Designing an antibody against a bacterial 2Fe-2S ferredoxin-type protein

How does an antibody grip a surface that is comfortable in water? This site on a bacterial 2Fe-2S ferredoxin-type domain-containing protein combines acidic helices with a loop of mostly small residues. Covering a carboxylate strips away its water, and the binder must repay that cost.

Target sequence: MVAMTFVQASGDRKTVQGLEGESVMQVARRHGLPGIVADCGGELSCATCHVMVDEQWLATMPVLSPDEEEMLECTAETPSASSRLACQLRLTPAHDGLVVHVPRSQK

Starting antibody Fv: VH: EVQLVQSGAEVKKPGESLKISCKGSGYTFTSYRIGWVRQMPGKGLEWMGIIHPRSSDIRYSPSFQGQVTISADKSITTAYLQWSSLKASDTAMYYCARLRVVTFDLYWGQGTLVTVSS VL: DIVMTQTPLSSPVTLGQPASISCRSSQSLLIGYYDGYLSWLQQRPGQPPRLLIYDRTKRASGVPDRFSGSGAGTDFTLKISRVEAEDVGVYYCMQNREYPFTFGGGTKVEIK

A model of the two together, with the target as the first chain:
Amino acid sequence: MVAMTFVQASGDRKTVQGLEGESVMQVARRHGLPGIVADCGGELSCATCHVMVDEQWLATMPVLSPDEEEMLECTAETPSASSRLACQLRLTPAHDGLVVHVPRSQK
Amino acid sequence: EVQLVQSGAEVKKPGESLKISCKGSGYTFTSYRIGWVRQMPGKGLEWMGIIHPRSSDIRYSPSFQGQVTISADKSITTAYLQWSSLKASDTAMYYCARLRVVTFDLYWGQGTLVTVSS
Amino acid sequence: DIVMTQTPLSSPVTLGQPASISCRSSQSLLIGYYDGYLSWLQQRPGQPPRLLIYDRTKRASGVPDRFSGSGAGTDFTLKISRVEAEDVGVYYCMQNREYPFTFGGGTKVEIK
């Protein structure tokens, strides 16, 4: 089990349990967390699972692929250097305590 | 190798239409936003609007909404800025700029001088 | 719209002396902890603008280390540690936190 926290645009924080190998998008959907839509179900053909990775966790994220970067330029809210698609972030034991920030909108 | 080449200077009269262009080369055109920026003589820079060529999403600055049309043709890697009826107050330098935010980059064309006078 | 206010409007500087340009936003440029939505541009006489500083503090490729960006929230500063003749021009801050993106009014740096 890997604990992780979602910080909503309102500032509300919710800590939930994820499974090793589960994506951040899958964790959010399984726990019914608002603000992650994931229209394409993680197929990297939409930009509706945008999250911003907390600063202290950025270095633990996988290398940003060209396909993911291109999709991030299509997100509803302006992306940043901390932006990732939640479907592309798989939990490992090293991610216990992971924090991500949910943007105000995905569309 | 990256280039944004804008169409040449224009001298126009009030009421005439105009379409100026910005051709991108040396990069994947659909991977970057293209914005248009106005600089009136002796003045600063103003974003007019931004187009995302892949999605055709266009975001106009409020003072330019309804005043200009921004478009792109992916097949020839070209963005456009268009007026249906020019005013003397449209006299300015117009830049196109290539923008990406995640891996931040901002690259400018050479500018197109538009002069509108009777 | 987020209004960007630059001071001074003009900064005459003796060669080799420092210059400091201030930029203030009408709203915080933070979203969460992220504060990189500010850039600085340089426009030399007769040339298009070029990117100087991005993500608040990072120098663009080819920009010498005498240029530095700092600040947070609503107050930002561009410093030139030792002004050289090639630094003459107009400097703009720009925010990209939200559409429409907006520029400061510009600061003219010139040699006195």

The structures here are computed, and every effect on binding is a prediction rather than a measurement. Antibody residues are marked VH or VL, and unmarked residues belong to the target. Numbering is sequential along each chain. Each trial modifies the current lead, initially the starting design, and is compared with it.

1. What follows from VH Ser55→Asn, at a position with no steady contact, and VH Val101→Gln, where valine rests against Thr78 and Pro79 and hydrogen-bonds to Glu73 through its backbone? The pair is predicted to strengthen binding greatly and becomes the current lead. Glutamine keeps those contacts, asparagine grazes Cys74, VH Thr30 gains a hydrogen bond to Glu70, and VH Val102 reaches Ser80. The loops may settle better, though neither mutation can be credited alone.

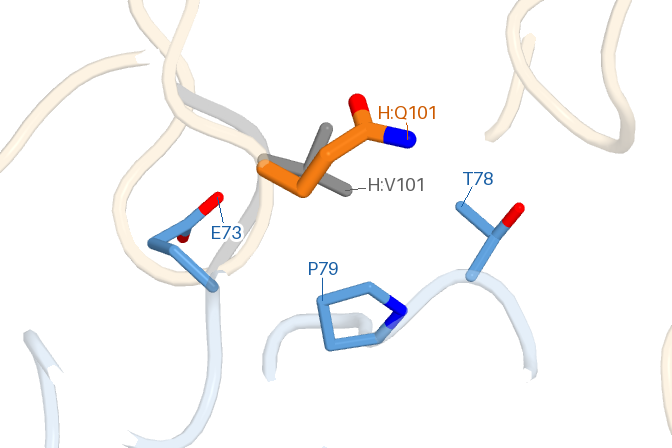
VH Val101→Gln, with the old side chain gray, the new one orange, and target Glu73, Thr78 and Pro79 blue. Dashes in these pictures mark polar contacts in a single prediction; some don't hold up in repeat predictions, and the text doesn't count them.

2. VH His52 lies against Glu73 and Cys74, while VH Arg100 touches Glu73 and forms a salt bridge with Glu69. What do VH His52→Leu and VH Arg100→His do? By the model, this variant is far less likely to bind. No reliable pose emerges, so lost charge pairing is only a possible explanation.

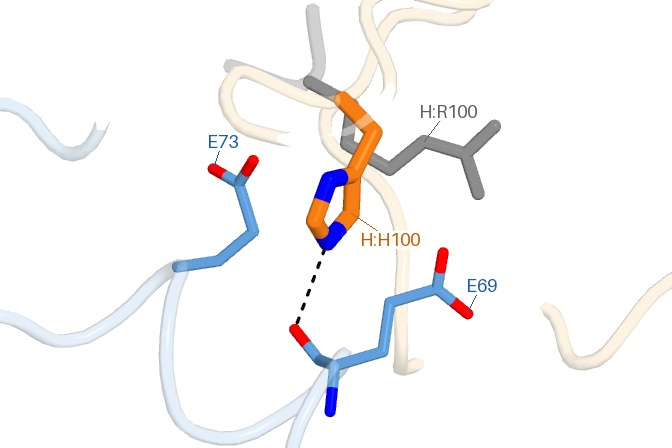
VH Arg100→His beside Glu69 and Glu73.

3. What if VH Arg100→Leu replaces that Glu69 partner, alongside VL Ile31→Thr at a contact with Met52? Binding is predicted to weaken sharply. Threonine still meets Met52, but leucine touches only Glu73, and VH Thr103 loses its backbone bond to Glu69. The missing salt bridge is a likely contributor.

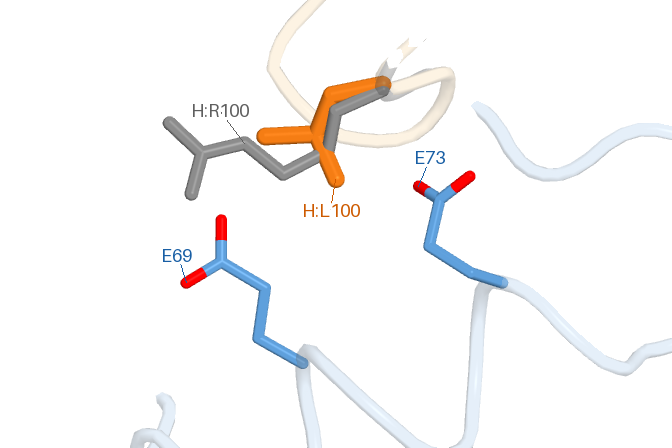
VH Arg100→Leu beside Glu69 and Glu73.

4. VH Val102 nestles among Glu69, Leu72, Pro79 and Ser80, its backbone bonded to Glu73. How does the similarly shaped VH Val102→Thr fare? It is predicted to impair binding. Threonine adds a hydrogen bond to Glu73 but leaves Glu69, and VH Thr103 loses its bonds to Glu69 too. This partly hydrophobic niche probably suits a methyl better than a hydroxyl.

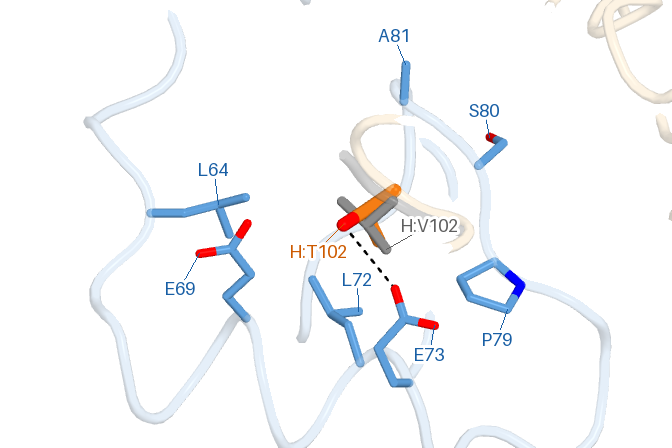
VH Val102→Thr among Glu69, Leu72, Glu73, Pro79 and Ser80.

5. What comes of VH Arg100→Val at the Glu69 salt bridge, with VH Gln101→Val against Thr78 and Pro79? The model makes binding much less likely. It offers no trustworthy structure to inspect, although removing a positive charge beside Glu69 is again suspect.

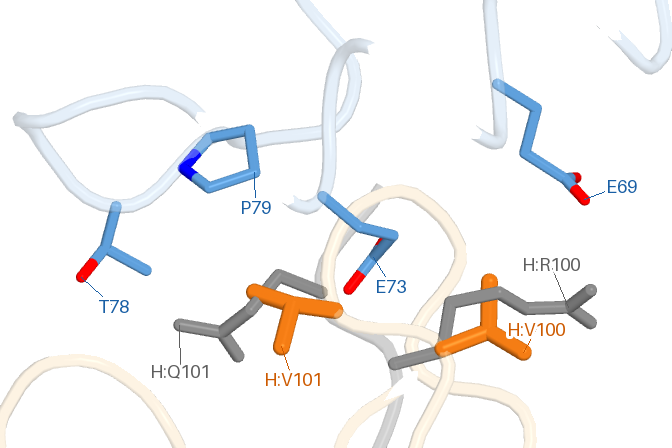
VH Arg100→Val and VH Gln101→Val with Glu69, Glu73, Thr78 and Pro79.

6. VH Thr30 hydrogen-bonds to Glu70, and VH Gln101 contacts Glu73, Thr78 and Pro79. What happens with VH Thr30→Tyr and VH Gln101→Ile? Together they are predicted to weaken binding. Tyrosine only brushes Glu70 and isoleucine loses Thr78. New hydrogen bonds elsewhere, to Ala76 and Thr78, apparently fail to compensate.

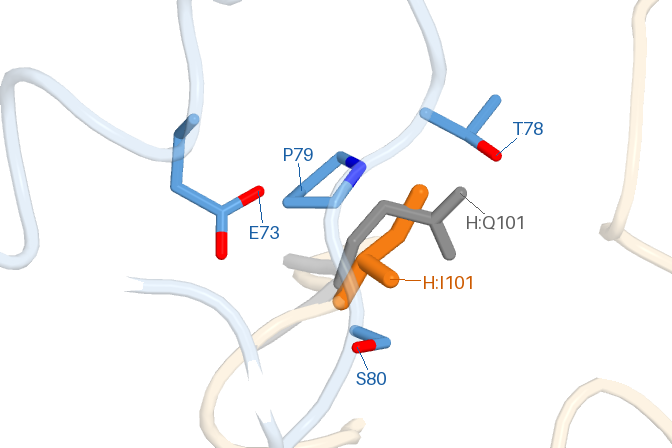
VH Gln101→Ile near Glu73, Thr78, Pro79 and Ser80.

7. How about VH Asn55→Asp, where asparagine grazes Cys74, with VL Arg97→Tyr, where the backbone bonds to Thr78? This is predicted to impair binding severely. Tyrosine keeps that bond and engages Arg104, but aspartate has no steady partner, and hydrogen bonds to Glu69 and Glu70 disappear elsewhere. Added negative charge near the acidic helix may be responsible.

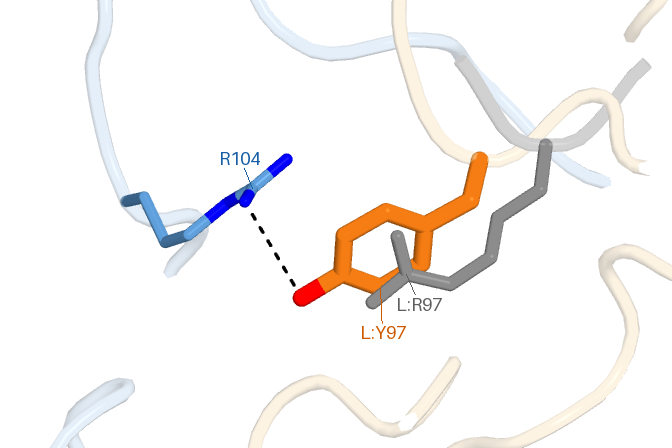
VL Arg97→Tyr beside Arg104.

8. Suppose VH Asn55→Asp, beside Cys74, instead accompanies VH Thr103→Val, where threonine bonds to Glu69 through both backbone and side chain. What then? The variant is less likely to bind, by the model. Aspartate still skims Cys74, while valine touches Glu69 without hydrogen bonding. Either the extra acid or the lost bonds could account for the decline.

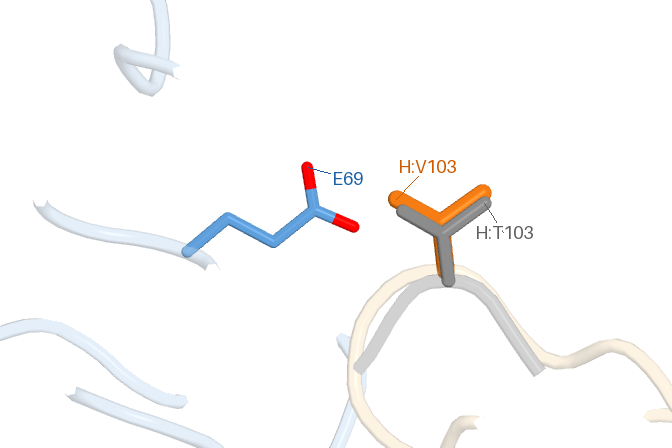
VH Thr103→Val beside Glu69.

9. What does VH Thr103→Lys do alone, replacing that same hydrogen-bonding partner of Glu69? Predicted binding is essentially unchanged, and the current lead stays. Lysine forms a salt bridge with Glu69, while VH Thr30 and VH Arg54 lose contacts with Glu70. The exchange seems roughly even.

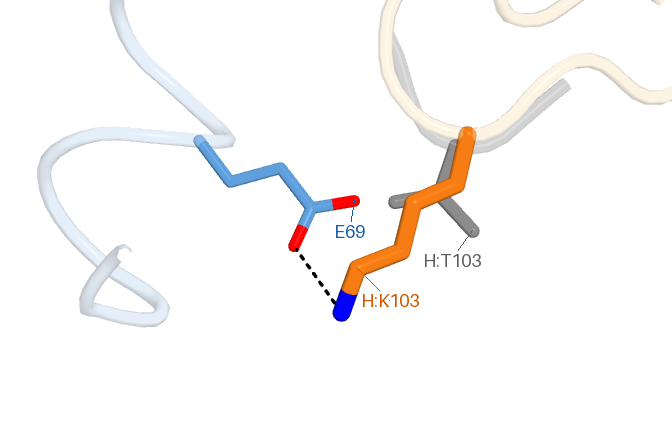
VH Thr103→Lys beside Glu69.

10. VH Arg33 bonds to the backbone of Glu73, and VH Gln101 leans on Thr78 and Pro79. Where do VH Arg33→His and VH Gln101→Ser take the design? They are predicted to weaken binding. Histidine preserves the bond, but serine loses Thr78. The shorter side chain, the reduced positive charge or both may matter.

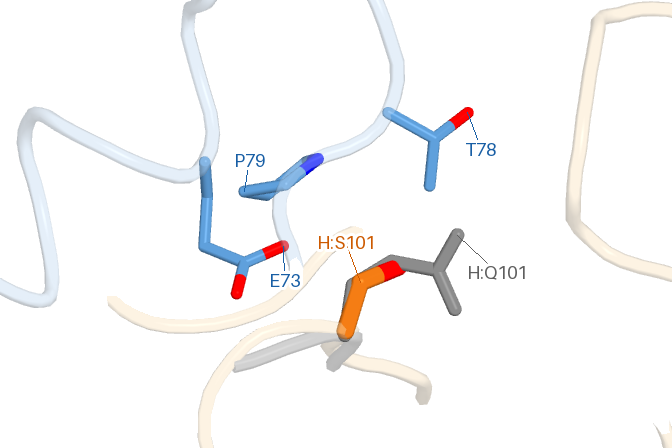
VH Gln101→Ser near Glu73, Thr78 and Pro79.

11. What results from VH Gln101→Tyr at the Thr78 and Pro79 contact, plus VH Thr103→Lys at the Glu69 hydrogen bonds? The combination is predicted to impair binding. Tyrosine keeps glutamine's contacts and lysine pairs with Glu69, but VH His52 slips off Glu73. Since lysine alone changes little, suspicion falls on the bulky ring, at least in this pairing.

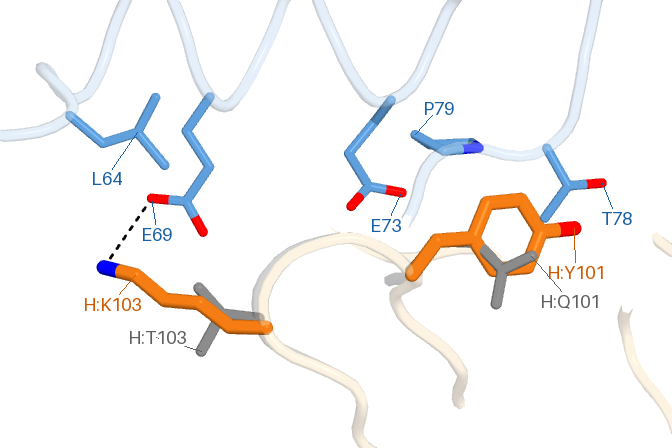
VH Gln101→Tyr and VH Thr103→Lys with Glu69, Glu73, Thr78 and Pro79.

12. VH Arg33 and VH Val102 both hydrogen-bond to Glu73, and the valine also sits against Leu72 and Pro79. What of VH Arg33→Met with VH Val102→Asn? Binding becomes far less likely, by the model. Without a dependable pose, one can only infer a cost from the lost charge or from a polar amide beside hydrophobic residues.

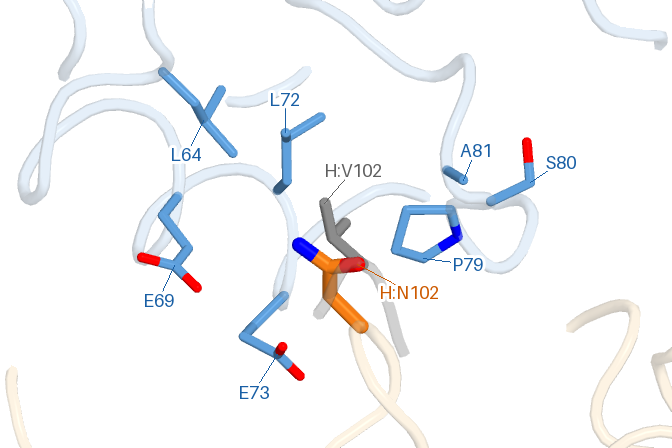
VH Val102→Asn among Glu69, Leu72, Glu73, Pro79 and Ser80.

13. VH Arg54 forms a salt bridge with Glu70, and VH Arg59 just reaches Ala76. How do VH Arg54→Gly and VH Arg59→Gly compare? They are predicted to weaken binding. Neither glycine holds a steady contact. Reduced positive charge or a floppier loop could explain this, but the two positions cannot be separated.

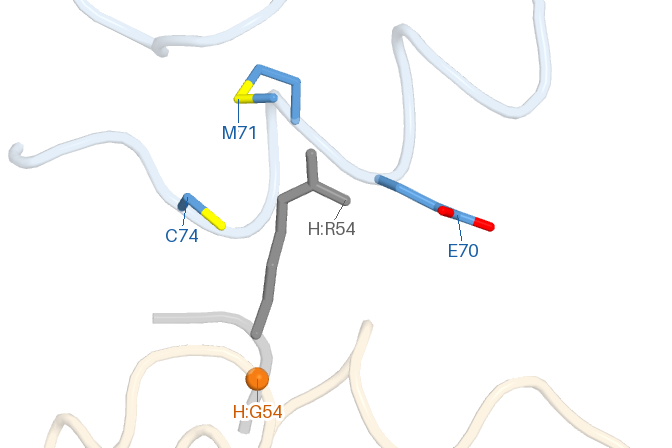
VH Arg54→Gly near Glu70, Met71 and Cys74.

14. What does VH Arg33→Lys change, given arginine's hydrogen bond to the Glu73 backbone? It is predicted to improve binding, and this variant becomes the current lead. Lysine forms a salt bridge with Glu73, VH Arg54 reaches Met71, and VL Tyr99 and VL Phe101 meet Thr78. The shorter side chain probably places the same charge more favorably.

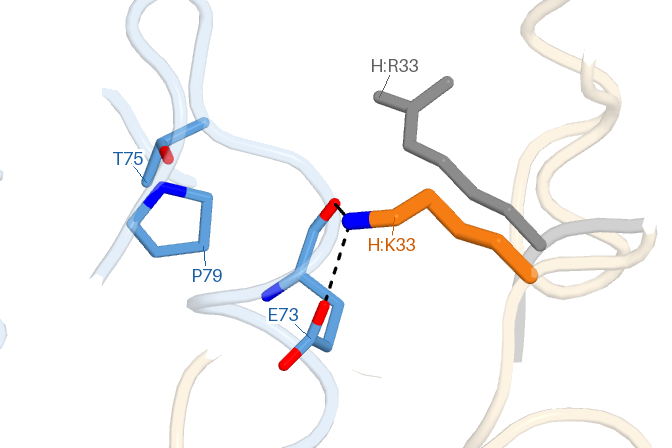
VH Arg33→Lys near Glu73, Thr75 and Pro79.

15. With VH Thr30 bonded to Glu70 and VL Tyr99 against Thr78, what do VH Thr30→Tyr and VL Tyr99→Lys bring? Binding is predicted to weaken greatly. The new tyrosine hardly reaches Glu70, lysine finds no steady partner, and VL Phe101 also leaves Thr78. Loosened contacts on both helix and loop plausibly add up.

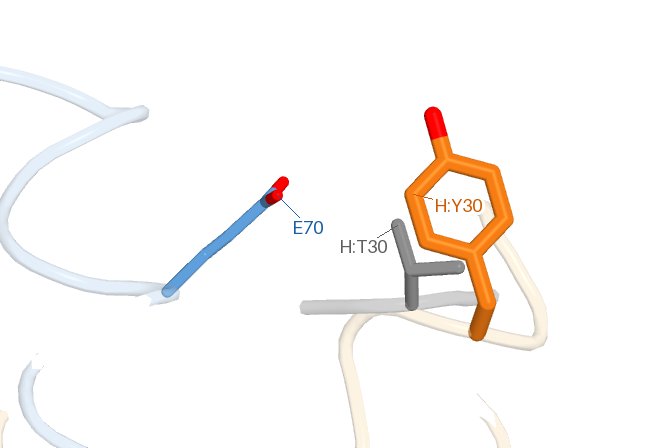
VH Thr30→Tyr beside Glu70.

16. VH Arg54 now pairs with Glu70 and touches Met71 and Cys74, while VL Ile31 meets Met52. What follows VH Arg54→Ser and VL Ile31→Ala? The variant is about as likely to bind, by the model, so the current lead stands. Serine only skims Glu70 and Cys74, and alanine retains Met52. This salt bridge appears dispensable here, which cautions against blaming it alone for trial 13.

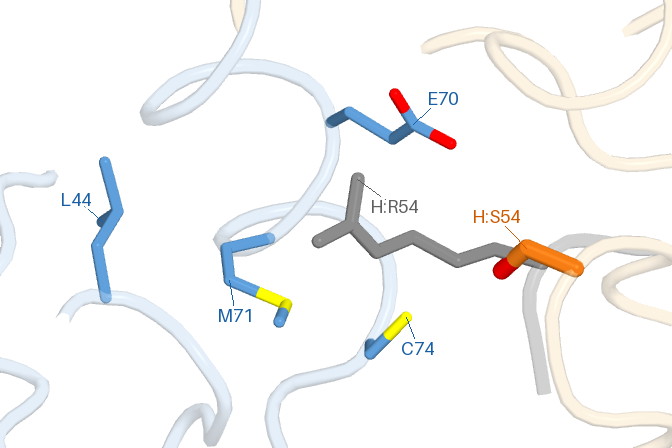
VH Arg54→Ser near Glu70, Met71 and Cys74.

17. VL Tyr33 lies along Val53, Asp54 and Glu55, bonding to the backbones of Val53 and Glu55, while VL Asn96 grazes Thr78. What do VL Tyr33→Asp and VL Asn96→His do? The pair is predicted to strengthen binding and is carried forward. Aspartate keeps the Glu55 backbone bond despite the like charges nearby, and histidine scarcely touches Thr78. These contacts do not explain the gain, though new ones from VH Lys33 to Glu73, VH Arg59 to Ala76 and VL Tyr34 to Ala81 may contribute.

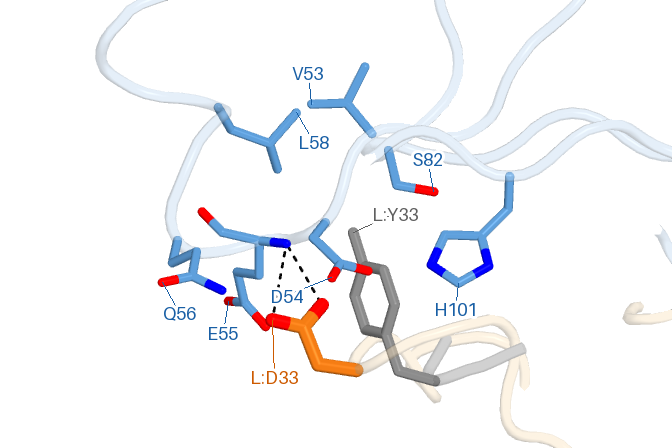
VL Tyr33→Asp near Val53, Asp54, Glu55 and His101.

The best design overall carries VH Arg33→Lys, VH Ser55→Asn, VH Val101→Gln, VL Tyr33→Asp and VL Asn96→His. Its interface is modelled with confidence, and it is predicted to be far more likely to bind than the start.

Final sequence: VH: EVQLVQSGAEVKKPGESLKISCKGSGYTFTSYKIGWVRQMPGKGLEWMGIIHPRNSDIRYSPSFQGQVTISADKSITTAYLQWSSLKASDTAMYYCARLRQVTFDLYWGQGTLVTVSS VL: DIVMTQTPLSSPVTLGQPASISCRSSQSLLIGDYDGYLSWLQQRPGQPPRLLIYDRTKRASGVPDRFSGSGAGTDFTLKISRVEAEDVGVYYCMQHREYPFTFGGGTKVEIK

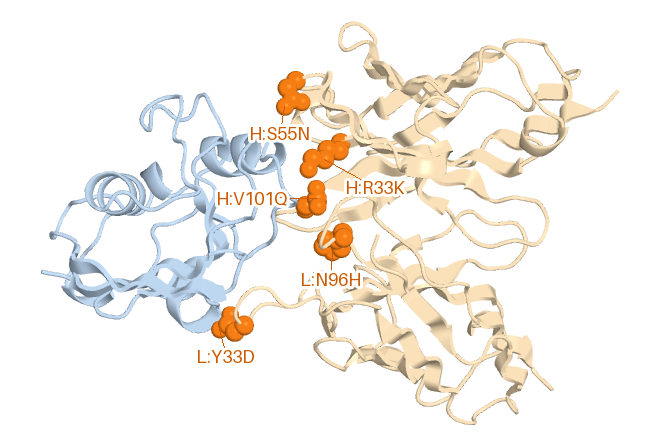
The whole final complex, with the target pale blue, the binder pale orange and side chains that differ from the start as orange spheres.

What does this target want from a binder? The predictions favor well-placed positive charges against its acidic helix, with lysine at VH 33 for Glu73 and arginine at VH 100 for Glu69. VH 103 can serve Glu69 with either threonine or lysine, while the VH Arg54 salt bridge seems more negotiable. Between helix and loop, they favor a compact, nonpolar valine at VH 102 and glutamine at VH 101, although the latter is never varied alone. VL Tyr34, VL Tyr37 and VL Tyr99 supply aromatic surfaces along the loop from Thr78 to Ser82.

The predictions argue against polar side chains at VH 102. From paired mutations, they also caution against replacing VH Arg100 or VL Tyr99, putting tyrosine at VH 30 or VH 101, and adding an acid at VH 55. An acid is accommodated at VL 33, so where a charge sits appears to matter more than the total.